# Shaping a minibinder against a DUF4402 domain

An exposed β-sheet poses an awkward chemical problem. Its aromatic side chains invite burial, but they lie among serines, asparagines and backbone groups that need new hydrogen-bond partners when water leaves. The target here, a DUF4402 domain-containing protein from Notoacmeibacter sp., offers such a surface to a 66-residue minibinder. All structures are computed, and each mutation's effect is inferred from the modelled interface rather than measured.

Target sequence: MMKTALAFGGLAALLSSCAAQAATGDVPFNGTIAGTCMFVDGTAGTLAIDPLNYQNLTSLAAPGTLKVIATSNGYNISMDTPTLVRPPEDTTPLSSIGGAYHATGATVVNRFNTDAPYALNQGTTNLNIFFFAGKTGMNIFHAGVYDAQITMRCE

Starting binder: MSEIDPDAVFSALFEAQKQQKEENEDINLEIEIDEETFKKIAESYKKNGGKVKLRLTKDGKVEVLD

In silico complex, binder last:
């Protein structure tokens, strides 16, 4: 209803006493965001020989980091089996290879050496991601360049 | 600052798993660690000067062996 003056329009046009009044107008904005999960802000880890065990190659000094953002519940996170590319001079067998992640924020969990999915909570989850490779017996890592990869998935 | 260090926990788990595999035990290599067990491992690590004794069971559980 126009301010009070509208109710009297039939009585007299001069009684359109729509007093000068500051007008306001509401402008709505609407949007729809599709559900998704995504990774952002990743940093690479650094591999080094464990000073407490020269038969282990680890990322303990500098883990990889990654953020995962889920816009809703219902997504999962998983870690693929790690891979390692060794220099050609490193010919003795690995006894084991593994990965781990420490999740904080919207999802809090510690997972070791598993590719099973884990439920993500809506929000931002911060990941520290760890790589391990080991030798046993008399085998040690040869000098050279080592490149590891851990693939995280969210779906 | 004396926070729980996930590096220490995972390093201890990796070493225990490696040693038990070398002994030819049939152990579960995939482990989910609840927060209480995670904290116990980290506390043992700090208490014992960076050394932790762990036993991994065939059903994927972790025992802290003091």
């Amino acid at each position: 209803m126009m301010k009070t003056a509208l109710a009297f329009g039939g009585l007299a046009a001069l009684l359109s006493s729509c007093a000068a009044q500051a007008a306001t107008g509401d402008v709505p904005f609407n949007g729809t965001i599709a559900g998704t999960c995504m990774f952002v802000d990743g940093t690479a880890g650094t591999l080094a020989i464990d000073p407490l065990n020269y038969q282990n190659l680890t990322s303990l000094a500098a883990p990889g980091t990654l953020k995962v953002i889920a816009t809703s519940n219902g997504y999962n996170i998983s870690m693929d089996t790690p891979t390692l590319v060794r220099p050609p001079e490193d010919t003795t067998p690995l006894s084991s290879i593994g990965g781990a992640y420490h999740a904080t924020g919207a999802t809090v969990v510690n997972r070791f050496n598993t590719d099973a999915p884990y439920a993500l909570n809506q929000g931002t989850t911060n990941l520290n991601i760890f790589f391990f490779a080991g030798k046993t017996g008399m085998n040690i890592f040869h000098a050279g360049v080592y490149d590891a990869q851990i693939t995280m998935r969210c779906e | 600052m004396s926070e729980i260090d996930p590096d220490a926990v995972f390093s201890a788990l990796f070493e225990a798993q490696k040693q038990q595999k070398e002994e030819n035990e049939d152990i579960n290599l995939e482990i989910e660690i609840d927060e209480e067990t995670f904290k116990k491992i980290a506390e043992s690590y700090k208490k014992n000067g960076g050394k932790v004794k762990l036993r991994l069971t065939k059903d994927g559980k972790v025992e802290v062996l003091d």

The binder lays its first helix across the target's Phe112, Phe130 and Phe132, and pairs a strand with the target's backbone at Asn110 and Phe112. Throughout, residues named with numbers below 50 are the binder's, and the rest are the target's. Each trial is compared with the parent sequence, the best design so far.

## 1. Asp7→Ser + Val9→Ala + Glu15→Arg

In the first helix, Asp7 touches Leu60 and Phe130, Val9 has no steady partner, and Glu15 hydrogen-bonds to Asn53 and Asn56. Predicted affinity rises, and the mutations are kept. Ser7 adds a hydrogen bond to the Leu60 backbone, while Arg15 lies against Leu52 and forms a salt bridge with Asp50. Better charge matching may contribute, though no mutation is isolated.

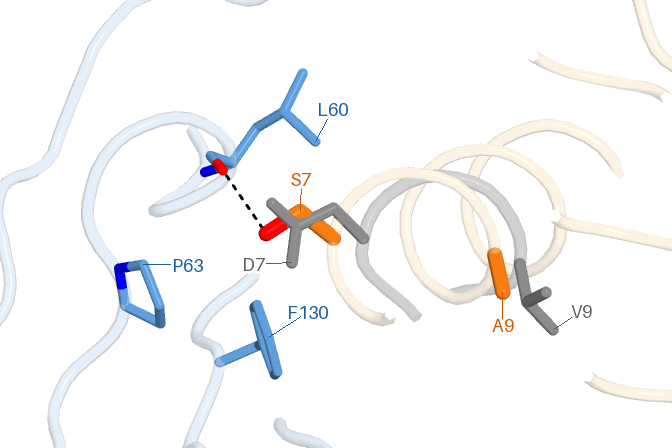
Asp7→Ser and Val9→Ala near Leu60, Pro63 and Phe130, with old side chains gray, new ones orange and target residues blue. Each close-up shows one of several predicted models, with close polar atoms joined by dashes; the discussion ignores those that don't recur across predictions.

## 2. Ile33→Tyr + Glu35→Thr + Phe38→Tyr

Ile33 pairs its backbone with Asn110. In the second helix, Glu35 hydrogen-bonds to Asn110, and Phe38 touches it and His102. The calculation disfavors the set. No reliable binding geometry emerges, so the cause is unclear.

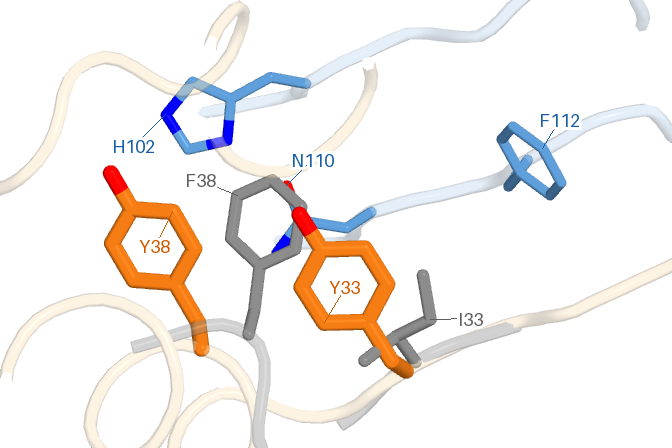
Ile33→Tyr and Phe38→Tyr with His102, Asn110 and Phe112.

## 3. Leu13→Trp

Leu13 rests against Phe112 from the first helix. This mutation is predicted to destabilize the complex severely. The binder cannot be placed reliably, perhaps because an indole is too bulky here.

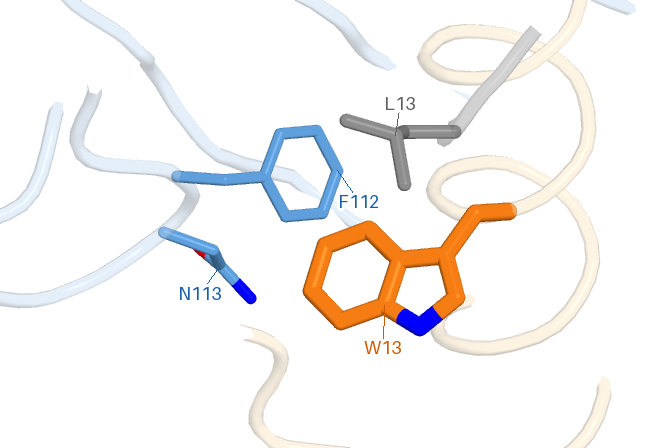
Leu13→Trp, overlaid on the parent's pose, beside Phe112 and Asn113.

## 4. Lys18→Gln

Further along the helix, Lys18 touches Gly134 and hydrogen-bonds to Asn56 and the Lys135 backbone. Predicted affinity is much higher, and Gln18 joins the parent sequence. It hydrogen-bonds to Ser95 and Ser96. A neutral amide, able both to donate and to accept, probably suits these hydroxyls.

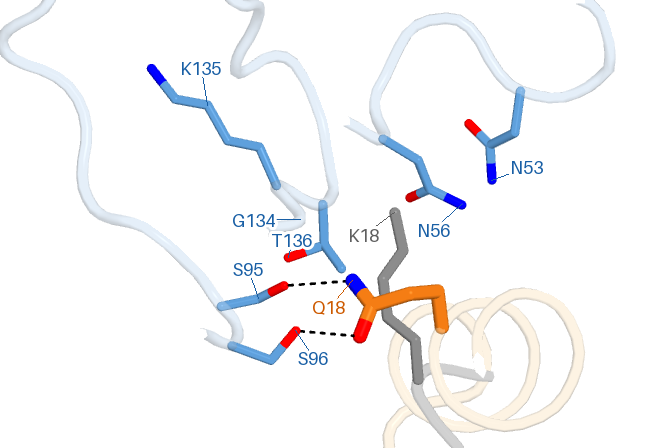
Lys18→Gln among Asn56, Ser95, Ser96, Gly134 and Lys135.

## 5. Gln17→Tyr + Asn28→Asp

Helical Gln17 only grazes Ser96 and Phe112, and Asn28, in the following loop, brushes Ser95 and Ser96. The pair is predicted to stabilize the complex and is carried forward. Tyr17 lies against Phe112, and both new residues hydrogen-bond to Asn113, plausibly turning loose contacts into snug ones.

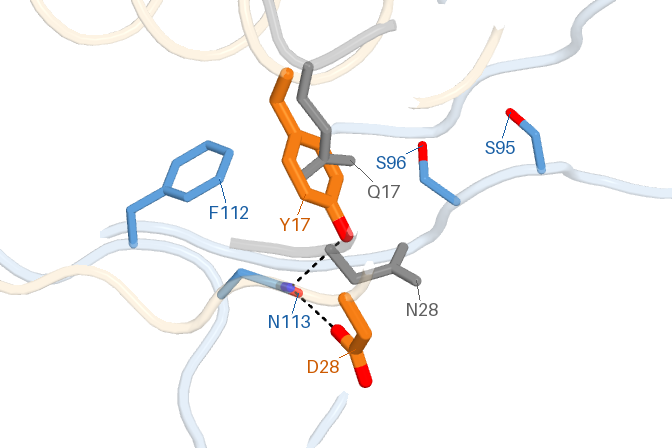
Gln17→Tyr and Asn28→Asp near Ser95, Ser96, Phe112 and Asn113.

## 6. Leu13→Phe + Tyr17→Gln

Leu13 and Tyr17 both contact Phe112, and Tyr17 also bonds to Asn113. Predicted affinity falls sharply. Phe13 still meets Phe112, but Gln17 scarcely does, and the hydrogen bonds from positions 17 and 28 to Asn113 disappear. Crowding at 13, the missing ring at 17, or both could be responsible.

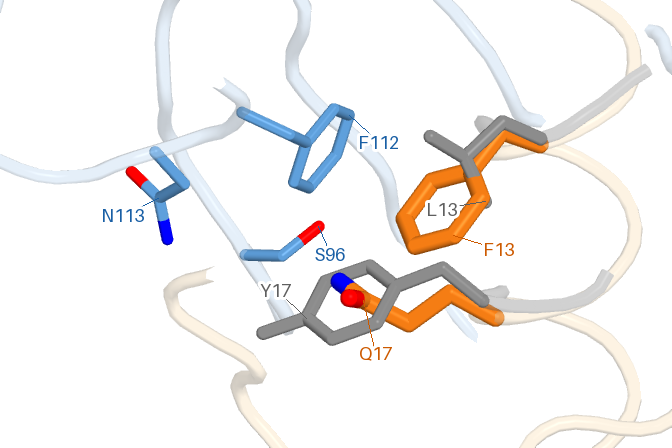
Leu13→Phe and Tyr17→Gln beside Ser96, Phe112 and Asn113.

## 7. Phe14→His + Leu29→Pro + Glu30→Ser

Phe14 sits among Asn56, Thr58, Phe112, Phe132 and Ala133. In the loop, the Leu29 backbone bonds to Asn113, while Glu30 touches Asn113 and bonds to Thr114, near the like-charged Asp115. The combination is predicted to be damaging. His14 gains a hydrogen bond to Ser96, but Pro29 loses the backbone bond and Ser30 keeps only the bond to Thr114. A looser loop may be the cost.

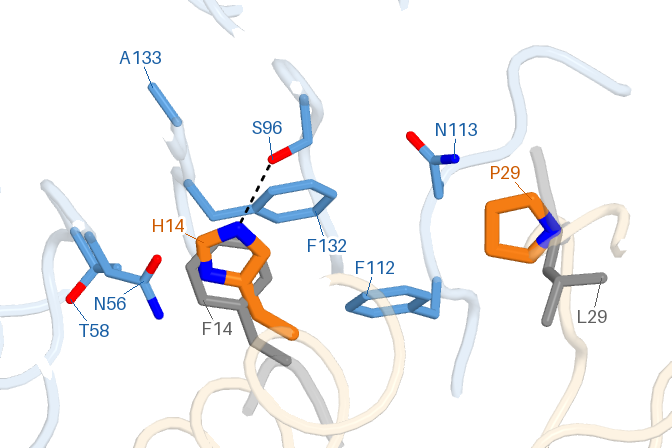
Phe14→His and Leu29→Pro with Asn56, Ser96, Phe112, Asn113 and Phe132.

## 8. Tyr17→Trp + Glu25→Lys + Ile33→Val

Tyr17 contacts Phe112 and Asn113, loop residue Glu25 bonds to Thr136, and Ile33 pairs with Asn110. Predicted affinity is far lower. Val33 preserves the pairing and Trp17 spreads onto Ser96 and Ile97, but positions 17, 25 and 28 lose their hydrogen bonds. Broader contact apparently does not compensate.

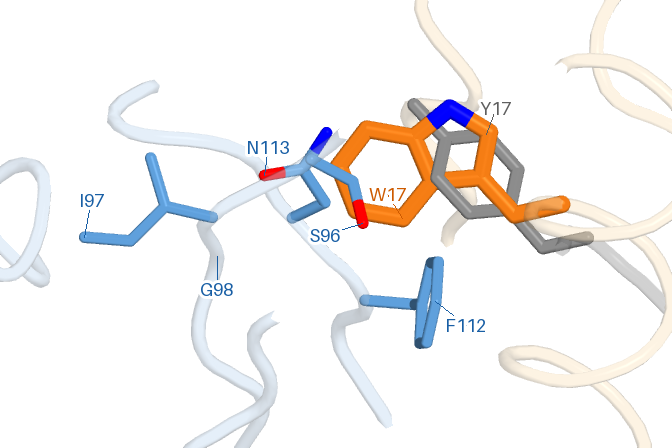
Tyr17→Trp near Ser96, Ile97, Phe112 and Asn113.

## 9. Leu13→Tyr + Glu25→Leu + Phe38→Leu

Leu13 meets Phe112, Glu25 bonds to Thr136, and Phe38 touches His102 and Asn110. The calculation strongly disfavors this variant and finds no dependable arrangement for it. Another large ring at 13 is a suspect, given trial 3.

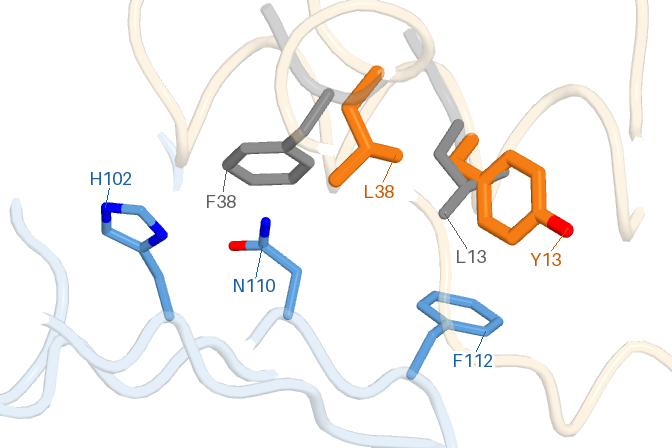
Leu13→Tyr and Phe38→Leu with His102, Asn110 and Phe112.

## 10. Ile4→Val

Ile4, ahead of the first helix, only skims His102. The mutation is predicted to be tolerated, without gain, so the parent sequence stands. Val4 has no steady partner, suggesting a peripheral position.

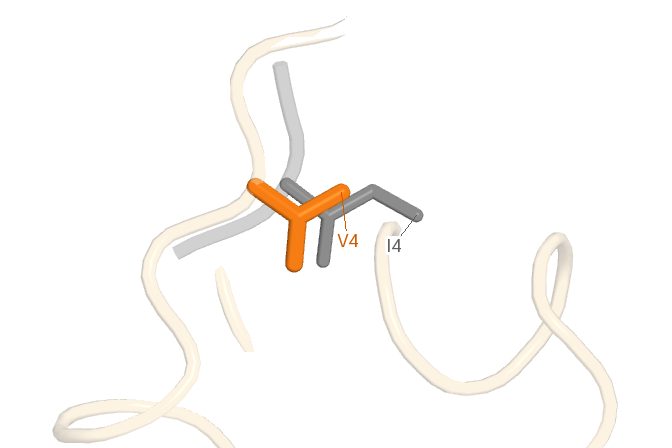
Ile4→Val, with no target residue close enough to be drawn.

## 11. Glu22→Gln + Glu32→Asp + Phe38→Val

Glu22 touches Thr136 and bonds to the Gly137 backbone. Strand residue Glu32 meets Val109 and forms a salt bridge with Arg111, and Phe38 spans His102 and Asn110. Predicted affinity falls. Gln22 adds a bond to Gln55 and the salt bridge survives, but the shorter Asp32 and Val38 lose Val109 and His102 respectively, which may explain the drop.

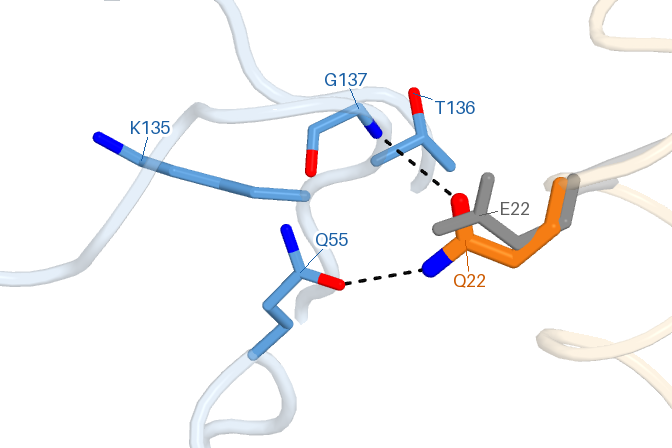
Glu22→Gln near Gln55, Thr136 and Gly137.

## 12. Gln18→His + Glu30→Asp + Ile33→Tyr

Gln18 bonds to Ser95 and Ser96, Glu30 contacts Asn113 and Thr114, and Ile33 pairs with Asn110. These mutations are predicted to destabilize the complex. Tyr33 keeps the pairing, but His18 trades the serines for Asn53, Asn56 and the Lys135 backbone, and Asp30 loses Asn113. His18's partners resemble those of the original lysine, hinting that the serines matter.

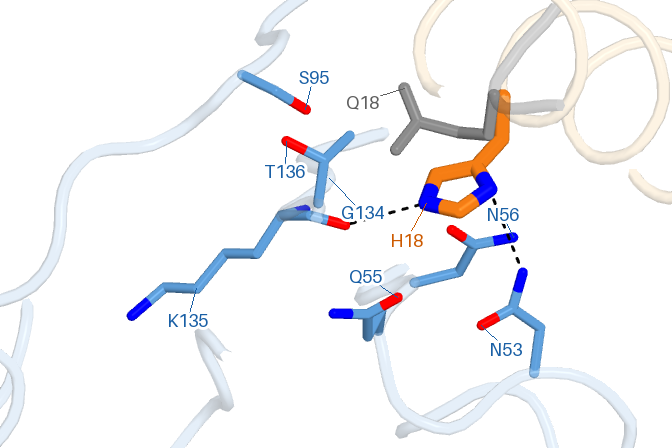
Gln18→His among Asn53, Asn56, Ser95 and Lys135.

## 13. Phe14→His + Ile27→Phe + Leu29→Pro

Phe14 contacts Phe112, Phe132 and their neighbors, loop residue Ile27 has no steady partner, and the Leu29 backbone bonds to Asn113. The set is predicted to be advantageous and becomes the parent sequence. His14 touches both rings while bonding to Ser96, Pro29 retains the backbone bond, and Ser11 gains a bond to Asp50. Phe27 makes no lasting target contact. Trial 7 shares His14 and Pro29, so the difference lies in keeping Glu30, adding Phe27, or both.

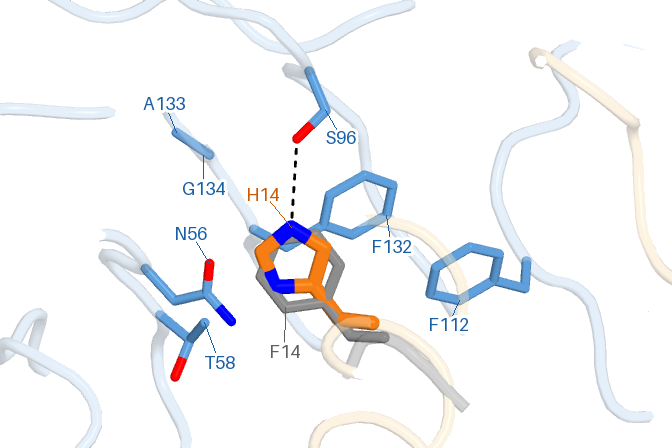
Phe14→His among Asn56, Ser96, Phe112 and Phe132.

## 14. Tyr17→Ile + Glu30→Asp

Tyr17 now touches Ser96 and Phe112 and bonds to Asn113, while Glu30 touches Asn113 and bonds to Thr114. Predicted affinity drops steeply. Ile17 keeps only Phe112, and Asp30 touches Thr114 without a hydrogen bond. Both seem too short to engage Asn113.

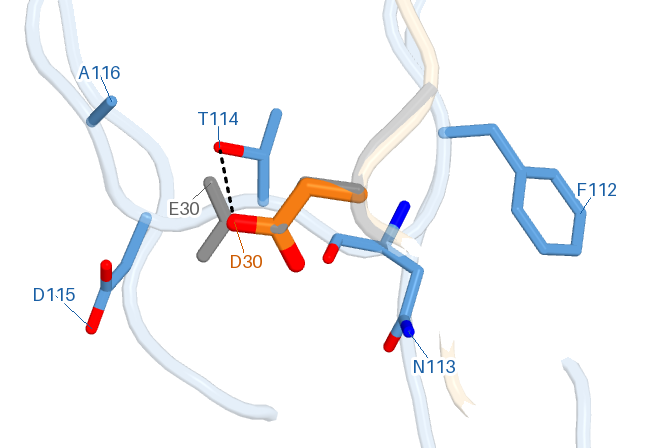
Glu30→Asp beside Asn113, Thr114 and Asp115.

## 15. Ser7→Tyr + Ala8→Ile

Early in the first helix, Ser7 fits against Leu60 and Phe130, and Ala8 grazes Leu60. The pair is predicted to be highly damaging. Tyr7 keeps only Leu60, Ile8 finds no steady partner, and Ser11 loses Asp50, Leu60 and Phe130. The added bulk probably shifts the helix.

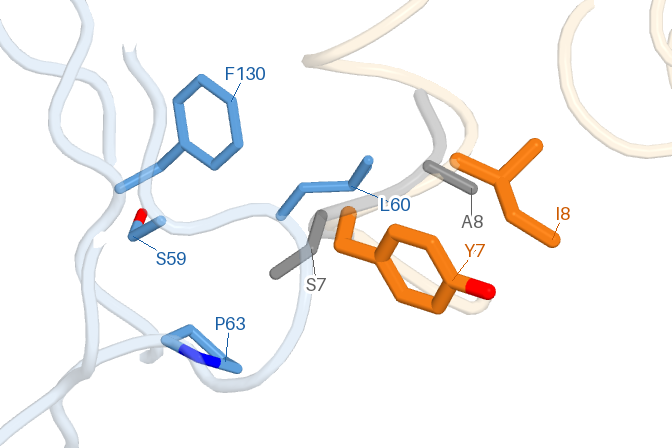
Ser7→Tyr and Ala8→Ile near Leu60, Pro63 and Phe130.

## 16. Arg15→Phe + Glu30→Asn + Phe38→Ser

Arg15 forms the salt bridge with Asp50, Glu30 engages Asn113 and Thr114, and Phe38 covers His102 and Asn110. Predicted affinity is much lower. The modelled placement is uncertain, so the loss cannot be traced to a particular contact.

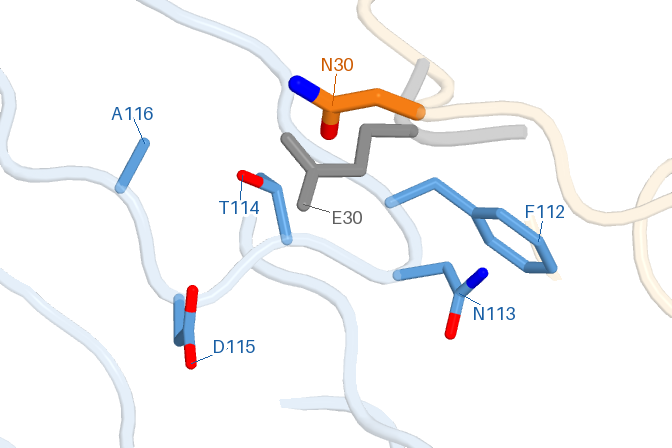
Glu30→Asn, overlaid on the parent's pose, near Asn113, Thr114 and Asp115.

## 17. Arg15→Glu + Tyr17→Ala + Ile31→Phe

Arg15 meets Asp50 and Leu52, Tyr17 spans Ser96, Phe112 and Asn113, and strand residue Ile31 touches and pairs with Phe112. This variant is disfavored by the calculation. Phe31 preserves the pairing, but Glu15 returns to Asn53 and Asn56, and Ala17 has no steady partner. Losing the salt bridge, the ring or both likely accounts for it.

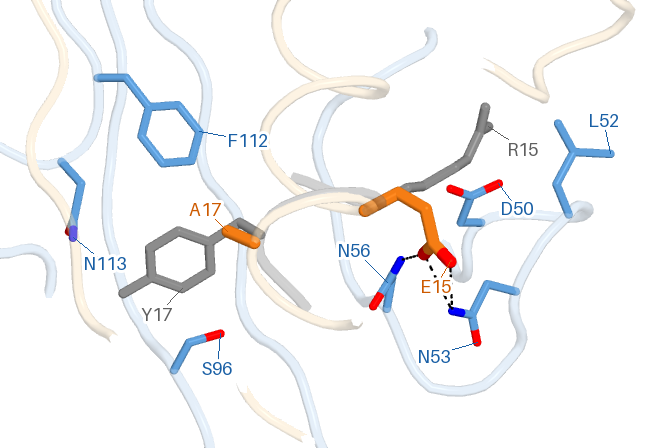
Arg15→Glu and Tyr17→Ala with Asp50, Asn53, Asn56, Phe112 and Asn113.

## 18. Ser11→Ala + Tyr17→Phe + Glu25→Pro

Ser11 bonds to Asp50 and touches Leu60 and Phe130, Tyr17 bonds to Asn113, and Glu25 now lacks a steady partner. Predicted affinity is essentially unchanged, and the parent sequence stays. Ala11 and Phe17 lose their hydrogen bonds but keep their packing, while Pro25 remains uninvolved. Shape appears to matter more than either hydroxyl.

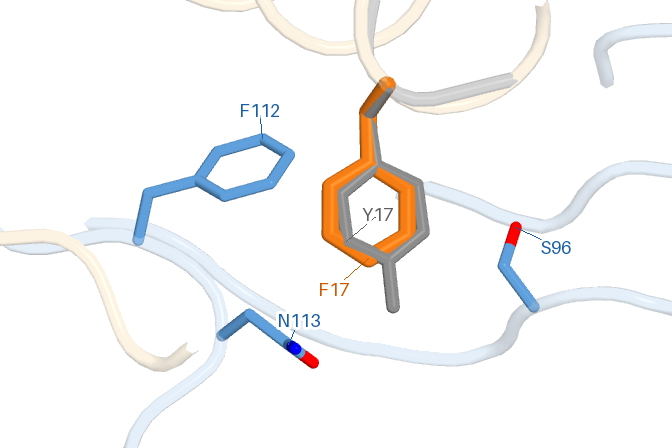
Tyr17→Phe beside Ser96, Phe112 and Asn113.

## What this target wants

The best design comes from trial 13 and carries the mutations of trials 1, 4, 5 and 13. Its predicted affinity is far higher than that of the starting binder.

Final binder: MSEIDPSAAFSALHRAYQQQKEENEDFDPEIEIDEETFKKIAESYKKNGGKVKLRLTKDGKVEVLD

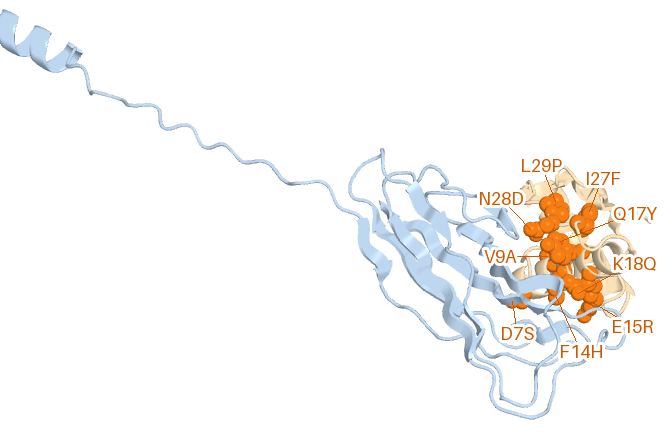
The final complex, target pale blue and binder pale orange, with side chains that differ from the start shown as orange spheres.

The predictions favor a first helix that covers the target's aromatics while meeting their polar neighbors. The clearest evidence supports glutamine at 18, facing Ser95 and Ser96, and leucine at 13, against Phe112. Mostly from combined mutations, they also favor small residues at 7 and 11, arginine at 15 for Asp50, and tyrosine or phenylalanine at 17. His14 fits between Phe112, Phe132 and Ser96, though its advantage over phenylalanine is unresolved. Phe10, never varied, covers Ala100, Tyr101, His102 and Phe130.

Beyond the helix, the favored design engages Asn113 and Thr114 through Asp28, Pro29 and Glu30. It pairs the backbone at 31 and 33 with Phe112 and Asn110, sets Glu32 against Arg111, and keeps Phe38 over His102.

The calculations argue against aromatic rings at 13 and, less directly, against added bulk at 7 and 8, tryptophan or nonaromatic residues at 17, and shorter side chains at 30 or 38.